# Fitting a helical minibinder to an efflux adaptor surface

How do you cover exposed nonpolar side chains on a set of strands while also satisfying the amides and charges on the loops beside them? That is the problem at this site on an efflux RND transporter periplasmic adaptor subunit from Cytophagales. The binder is a 68-residue minibinder with two helices. All structures and binding effects here are computed, and it would take experiments to confirm them.

Target sequence: MKNLLYYSVLLLGTACFLPACSSDEQSKKSAGQQAATSPETAFQTVPVSVETRAKQLALPGEFSPYYDVALYAKVNGFIKRMPVDVGDKVHQGQVLAIMEAPELESELSRMLSELTAARGRLTISKSNYRRLVQAAKTAGAVAPQELEQAQAVVMGDSANLTSQQQRVAGARQMKQYLMLTAPFDGVVTERILSPGALVGPTQKDAQPMLKLKEIGRLRLQVTVPEVYAGQIRQNAPVTYSVNAFPGKVFRGKINRISYNVERSVRAELIEIEVKNPGLQLMPGMYATVGFPVQRQSKSLYVPKSAVVISMEGSYVITVVNGKTHWVTVQTGNESDDQIEVIGHLKPADQVLVNGSDDIRDNMAIKTVAEPKVARHEAVN

Starting binder: GERRARELARLFRRFQREDRRIFQDYMRRKRPIARAGDLDAFLANLARFTRLVKRAQARYERELARVL

The predicted pose of the binder on its target:
Amino acid sequence: MKNLLYYSVLLLGTACFLPACSSDEQSKKSAGQQAATSPETAFQTVPVSVETRAKQLALPGEFSPYYDVALYAKVNGFIKRMPVDVGDKVHQGQVLAIMEAPELESELSRMLSELTAARGRLTISKSNYRRLVQAAKTAGAVAPQELEQAQAVVMGDSANLTSQQQRVAGARQMKQYLMLTAPFDGVVTERILSPGALVGPTQKDAQPMLKLKEIGRLRLQVTVPEVYAGQIRQNAPVTYSVNAFPGKVFRGKINRISYNVERSVRAELIEIEVKNPGLQLMPGMYATVGFPVQRQSKSLYVPKSAVVISMEGSYVITVVNGKTHWVTVQTGNESDDQIEVIGHLKPADQVLVNGSDDIRDNMAIKTVAEPKVARHEAVN
Amino acid sequence: GERRARELARLFRRFQREDRRIFQDYMRRKRPIARAGDLDAFLANLARFTRLVKRAQARYERELARVL
Repeated sequence: MKNLLYYSVLLLGTACFLPACSSDEQSKKSAGQQAATSPETAFQTVPVSVETRAKQLALPGEFSPYYDVALYAKVNGFIKRMPVDVGDKVHQGQVLAIMEAPELESELSRMLSELTAARGRLTISKSNYRRLVQAAKTAGAVAPQELEQAQAVVMGDSANLTSQQQRVAGARQMKQYLMLTAPFDGVVTERILSPGALVGPTQKDAQPMLKLKEIGRLRLQVTVPEVYAGQIRQNAPVTYSVNAFPGKVFRGKINRISYNVERSVRAELIEIEVKNPGLQLMPGMYATVGFPVQRQSKSLYVPKSAVVISMEGSYVITVVNGKTHWVTVQTGNESDDQIEVIGHLKPADQVLVNGSDDIRDNMAIKTVAEPKVARHEAVN
Repeated sequence: GERRARELARLFRRFQREDRRIFQDYMRRKRPIARAGDLDAFLANLARFTRLVKRAQARYERELARVL
């Protein structure tokens, strides 16, 4: 028996202003009056809605280096020094290895001697030609053929000097290849050879000296199902969030579409170029990429407030024949005050507008329909 | 200080390992689904992956808050 029934009976017995009307009765009546104002056990319900909405495709992607290169010696020689090691960050143009090439130094020295000889020869032939030109100012003193022959010798010596100059320039360029420099900003990932090693393009089974990954730029690689690939355009804008930096939204554009990624997966590889000036992003990080790809689908929606979120998962509270039933759901897209739910629900099932973990499963409750609210999400 | 910076780095590396594991599991599950051409299974696997990442991110954010 509830105390409310007891108090209600006594309330009817306390007619009027009798001082002998029990003070306890009036006190109980006052408590009884407060109980009559308890409609707050009535829970608002709303039907599960079915709506067709455009859905942005959000796919996982992986960062990889923009370039991954093996660095080889361009000239034959020996490694003298390697001032970098595995894990070192390097900048474009930074010296990574210094080589020695004694044979190249000897060859350059020989070529410089030949250049000097060619210059001396031209000096002599020019002097001889000038002497004949001066003598030719006297009529009949120089045969025209002698003058022409001397000029031809000067032209031949000049051409030979130019040839020797170009040979020396070529050897100096090869000497510059003794310094291995970074072609881009990156990280040294492998040190394959050590100081003292013999290297060069003519070595049998030539090995790289170093491997370098470019991380000042990254590739964000996303595999997109074939069914959606036709909606994706090169240079299309995309947004992405990096899983390690929640709450930050990044922008990019599609740089490359590969039409033949894996036949067995029926998917296309999409690449997004990512600028990484602070080097905060690293290969092996992951992102969620939002594509401008829309799928029209019929989905179930409930008010956001209807979803109870716990450590074990999410659920909504349905009402059937005046009793609650917890229904486990997965949540999807949010819009305004609605949220997509996936679970064992049917359209028009009644759910509590305000879900709470204080509302037990299989609990008898009193319900009232929620007042009508404009449904802005119905604008599709 | 230095102790806090080391702890933040440790938390970050722990998150990176978990994030990698979740991504690799998604890719492993995706292969037979894609081969079968089952779009509903693909979307379910994607929803599962999204849920796991969000849980891992929420855990990481709570751990950061305790250190900061």

Each step mutates the running best, initially the starting binder, and is judged against it.

## The strand around target Pro60

Step 1 is p.Lys30Gly + p.Leu46Arg, and predicted recognition of the target is poorer. Binder Leu46, on helix 2, rests against target Leu59 and Pro60, while Lys30, on helix 1, only grazes target Thr223. The variant has no reliable pose. A charge on a nonpolar patch could hurt, as could a flexible glycine in a helix, and this pair cannot separate the two.

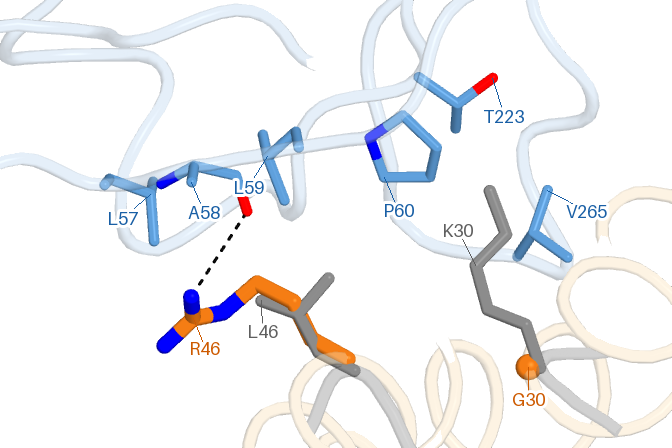
Binder p.Lys30Gly + p.Leu46Arg near target Leu59, Pro60 and Thr223, with old side chains gray, new ones orange and target residues blue. Throughout, dashed lines are the polar contacts of just the one model drawn; only those that persist from model to model count as bonds in the text.

In step 2, p.Phe49Val makes predicted binding weaker. The binder's Phe49 ring, on helix 2, lies against target Pro60. The variant cannot be placed with confidence, but I suspect valine is too short to cover the proline.

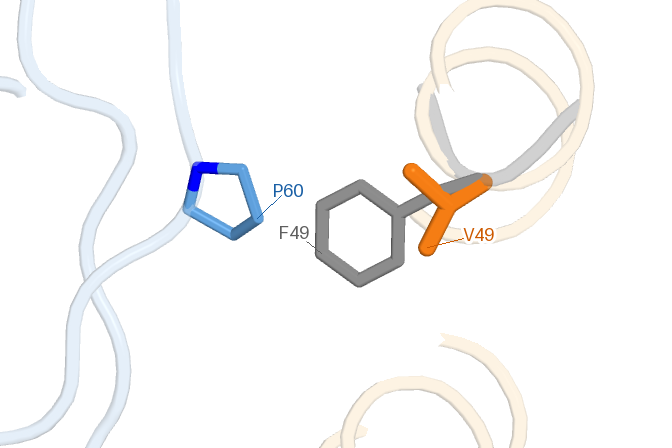
Binder p.Phe49Val, overlaid on the earlier pose, beside target Pro60.

Step 3, p.Ala34Trp + p.Leu46Arg, is annotated as affinity-reducing in the prediction. Binder Ala34, on helix 1, skims the target loop from Ser264 to Arg266, where tryptophan might be crowded. No dependable pose emerges. Both variants carrying Arg46 lose, which casts suspicion on replacing that leucine with a charge, although neither isolates it.

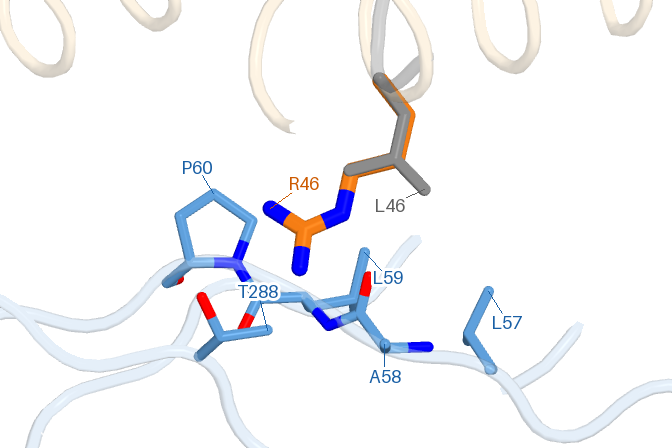
Binder p.Leu46Arg, overlaid on the earlier pose, with target Leu57 to Pro60 and Thr288.

## The loop around target Asn243

Step 4, p.Phe12Ile, gives a poorer predicted binder than the running best. Phe12, early in binder helix 1, contacts target Ala244 and Met285. Isoleucine is also hydrophobic, so the ring's reach and flat shape probably matter, though the variant's placement is uncertain.

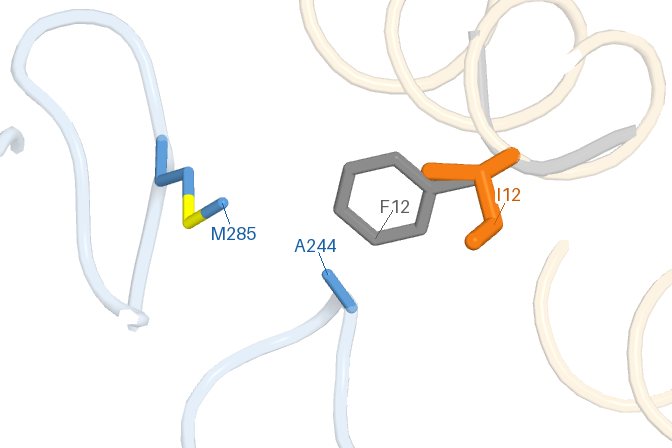
Binder p.Phe12Ile, overlaid on the earlier pose, with target Ala244 and Met285.

I read step 5, p.Gln57His, as a loss for modelled binding. Binder Gln57, on helix 2, hydrogen bonds to the backbone of target Asn243. Histidine can form hydrogen bonds too, but its rigid ring may not reach the same spot. There is no trustworthy pose to check this against.

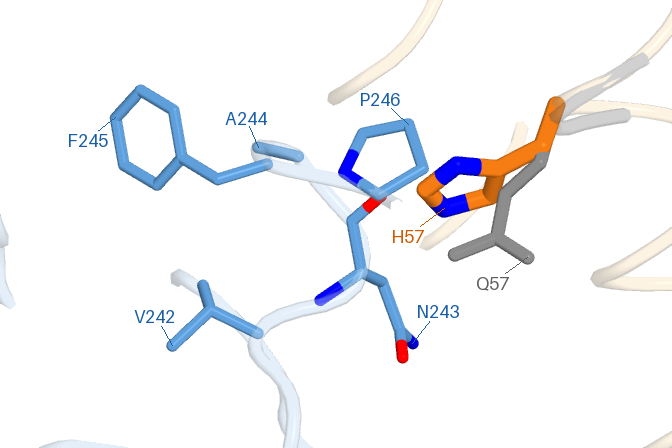
Binder p.Gln57His, overlaid on the earlier pose, along target Val242 to Pro246.

Step 6, p.Asp19Val, leads to a predicted affinity loss. Binder Asp19, on helix 1, hydrogen bonds to target Asn243 and sits against both it and Tyr286. Valine's side chain cannot make that bond, a plausible reason for the loss, though no clear binding mode appears. The starting binder remains the running best.

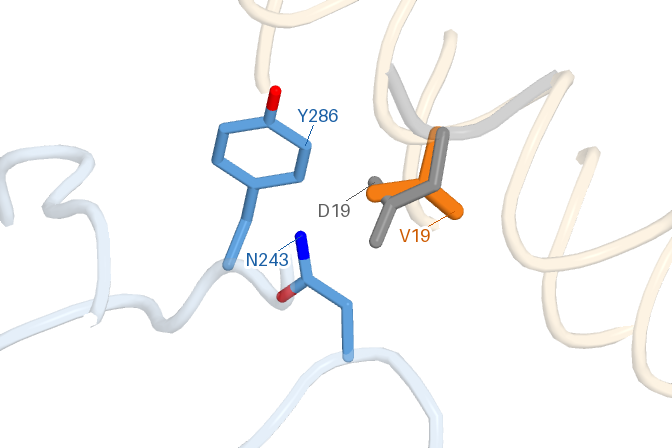
Binder p.Asp19Val, overlaid on the earlier pose, with target Asn243 and Tyr286.

## The strands bearing target Pro60 and Tyr286

In step 7, the p.Phe49Trp variant, computed recognition is far better. Binder Trp49 keeps the old contact with target Pro60 and also reaches Thr288, and the pose shifts. Valine, phenylalanine and tryptophan rank in order of size here, suggesting that a broad aromatic face bridges the strands best. Trp49 is carried forward.

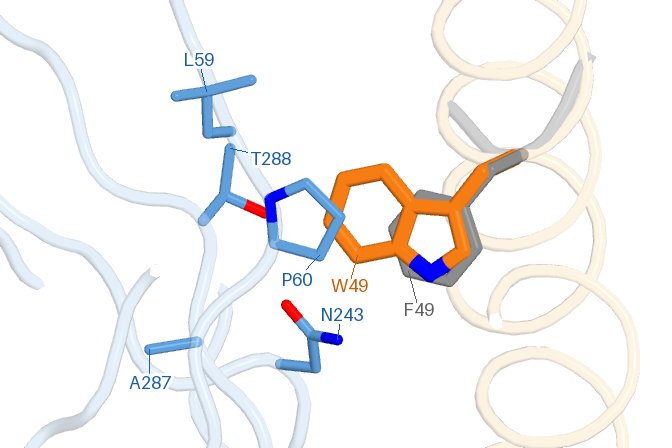
Binder p.Phe49Trp, with the old binder overlaid on the new pose, near target Leu59, Pro60 and Thr288.

Step 8, p.Arg20Met, makes predicted binding much weaker. Binder Arg20, on helix 1, lies against target Tyr286, whereas methionine only brushes Tyr286 and Gly284. The binder moves, and its Phe15, Phe42 and Val53 lose contact with target Ala244, Leu59 and Asn243, respectively. New contacts, including hydrogen bonds to target Tyr286 and Ser264, do not compensate. Arginine's flat, charged tip may suit the tyrosine ring in a way methionine cannot copy.

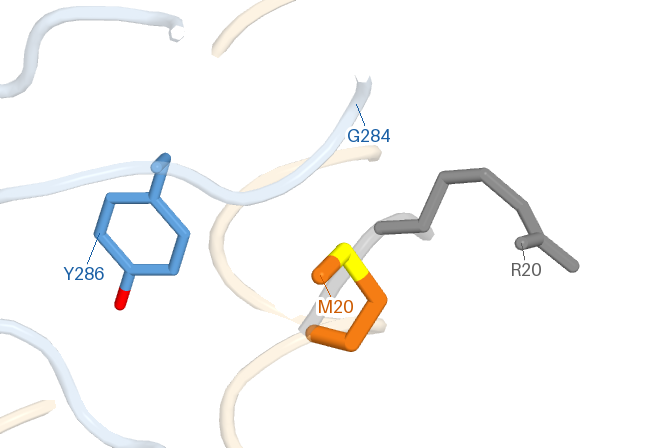
Binder p.Arg20Met beside target Gly284 and Tyr286.

For step 9, p.Arg20Phe + p.Arg62His, the computed verdict is strongly affinity-reducing, and no convincing pose results. Binder Arg62, on helix 2, has no steady target contact, so I suspect the loss of Arg20 against target Tyr286. If so, even an aromatic ring is no substitute, but the second mutation could contribute. Both arginines stay.

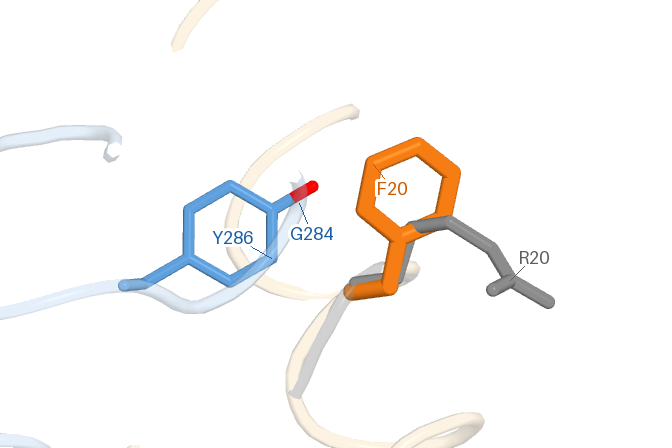
Binder p.Arg20Phe, overlaid on the earlier pose, with target Gly284 and Tyr286.

Relative to the running best, step 10, p.Leu39Met + p.Leu46Tyr, gives a much poorer predicted binder. Before the change, binder Leu39 on helix 2 touches target Val227, and Leu46 covers target Ala58, Leu59 and Pro60. Tyrosine may be too bulky against that strand, but with two mutations and an unresolved pose, this is a guess. Neither is kept.

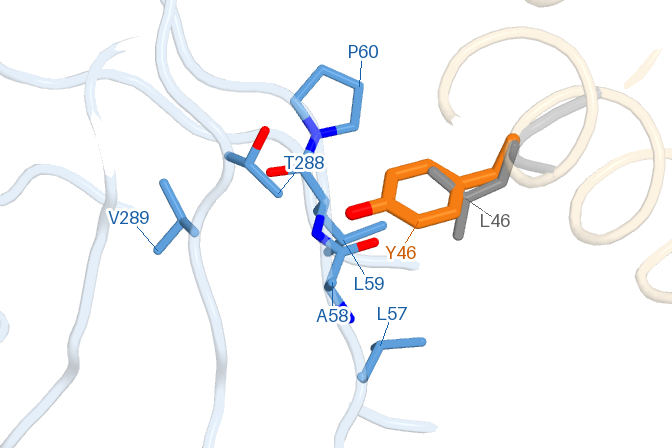
Binder p.Leu46Tyr, overlaid on the earlier pose, near target Leu57 to Pro60, Thr288 and Val289.

## The edge around target Arg266 and Pro225

The way I see it, step 11, p.Gly37Glu + p.Leu68Met, is a gain for predicted binding. Gly37, in the loop between the binder's helices, makes no lasting target contact, while Glu37 lies against target Arg266 and forms a salt bridge with it. Binder position 68 has no steady contact before or after. The charge pair is the likelier cause, though it is not tested alone. Both mutations are carried forward.

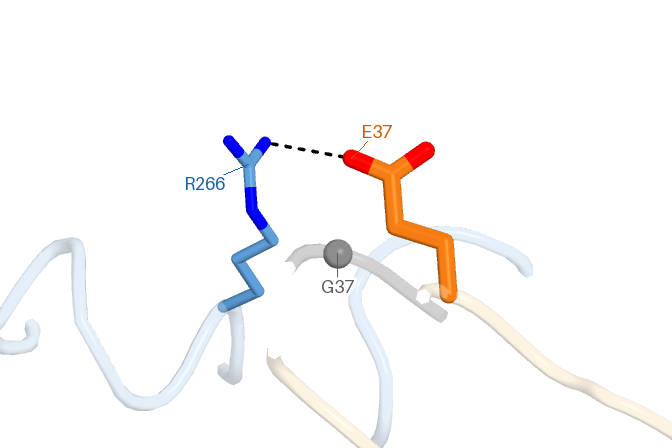
Binder p.Gly37Glu beside target Arg266.

Step 12, p.Lys30Phe, leads to a predicted affinity gain. The binder's lysine hardly reaches target Thr223 and Val265, whereas the ring settles onto Thr223, Pro225 and Ala267. Binder Arg31 also gains a salt bridge to target Glu262 and contact with Val265, and binder Phe42 picks up target Tyr228. Covering this largely nonpolar patch probably helps seat the neighbours too. Phe30 joins the running best.

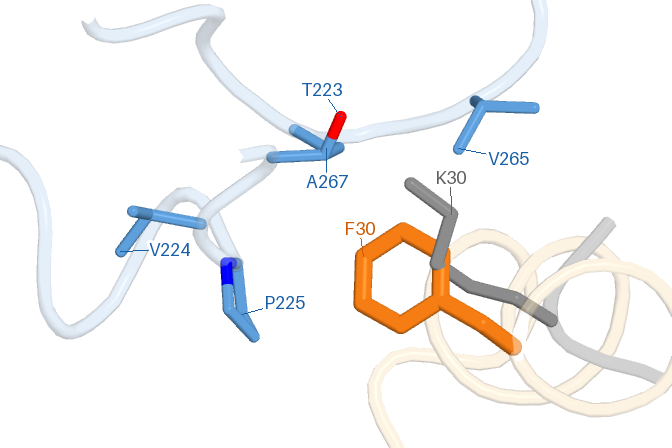
Binder p.Lys30Phe with target Thr223, Pro225, Val265 and Ala267.

## Along target Leu57 to Glu62

In step 13, the p.Leu46Met variant, predicted recognition is about the same. Methionine touches target Leu57, Ala58 and Leu59 just as leucine does, although binder Arg31 loses its contact with target Val265. A flexible nonpolar chain of similar size seems acceptable, unlike, perhaps, arginine or tyrosine. The running best keeps Leu46.

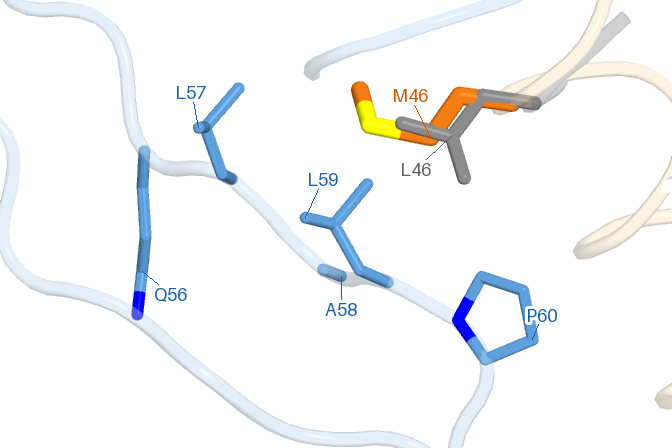
Binder p.Leu46Met along target Gln56 to Pro60.

Step 14, p.Phe23Leu + p.Glu61Asp, makes modelled binding far weaker. Binder Phe23, on helix 1, spans target Pro60, Glu62 and Tyr286, and Glu61, on helix 2, leans on target Pro246. Both replacements are smaller and may fall short of those partners. The variant has no reliable placement, and the blame cannot be divided.

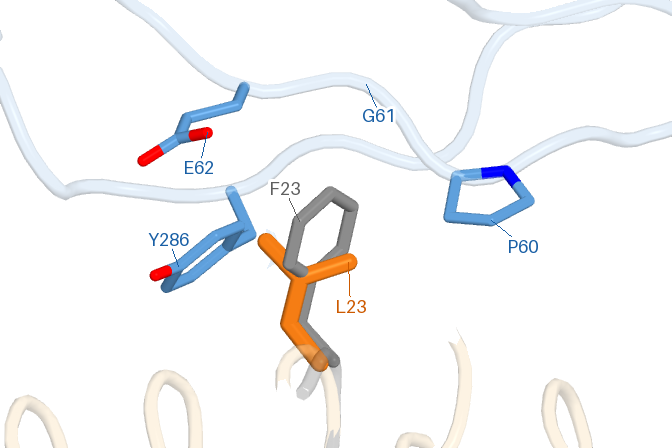
Binder p.Phe23Leu, overlaid on the earlier pose, with target Pro60, Gly61, Glu62 and Tyr286.

Step 15, p.Phe42Lys, is predicted to be affinity-reducing. Binder Phe42, on helix 2, nestles among target Leu57, Leu59, Pro225 and Tyr228, while lysine holds no steady contact, presumably because its charge suits that cluster badly. Binder Glu37 also loses its packing and salt bridge with target Arg266, which binder Arg35 now touches. Phe42 stays.

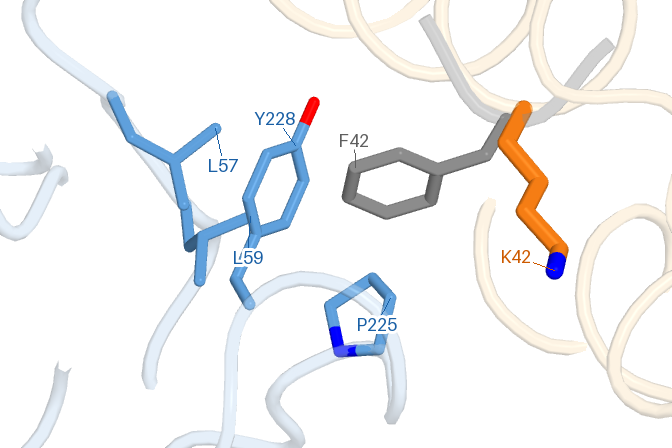
Binder p.Phe42Lys with target Leu57, Leu59, Pro225 and Tyr228.

## The whole interface

The best design of the series carries p.Lys30Phe + p.Gly37Glu + p.Phe49Trp + p.Leu68Met. It ranks far above the start in predicted binding, and its interface is modelled with confidence.

Final binder: GERRARELARLFRRFQREDRRIFQDYMRRFRPIARAEDLDAFLANLARWTRLVKRAQARYERELARVM

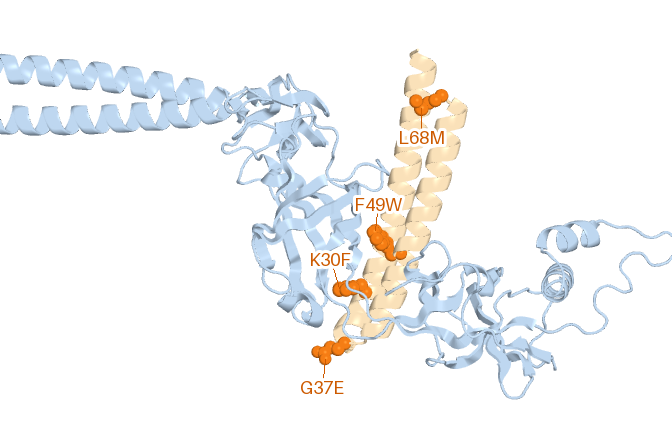
The final complex, with the target pale blue, the binder pale orange and side chains that differ from the start as orange spheres.

The predictions favor broad aromatic cover of this target's nonpolar surface. That means binder Trp49 over target Leu59, Pro60 and Thr288, Phe30 on the patch around target Pro225, Phe42 among target Leu57, Leu59, Pro225 and Tyr228, and Phe12 by target Ala244 and Met285. Binder Phe23 probably belongs in this group, though it is changed only in a pair. Binder position 46 takes leucine or methionine.

Around those contacts, they favor specific polar partners: binder Asp19 and Gln57 hydrogen bonding to target Asn243, Arg20 against target Tyr286, and probably Glu37 opposite target Arg266. They disfavor shrinking the aromatic side chains, replacing Asp19, Arg20 or Gln57 with residues that merely resemble them in size, and putting a positive charge at binder position 42 or, less certainly, 46.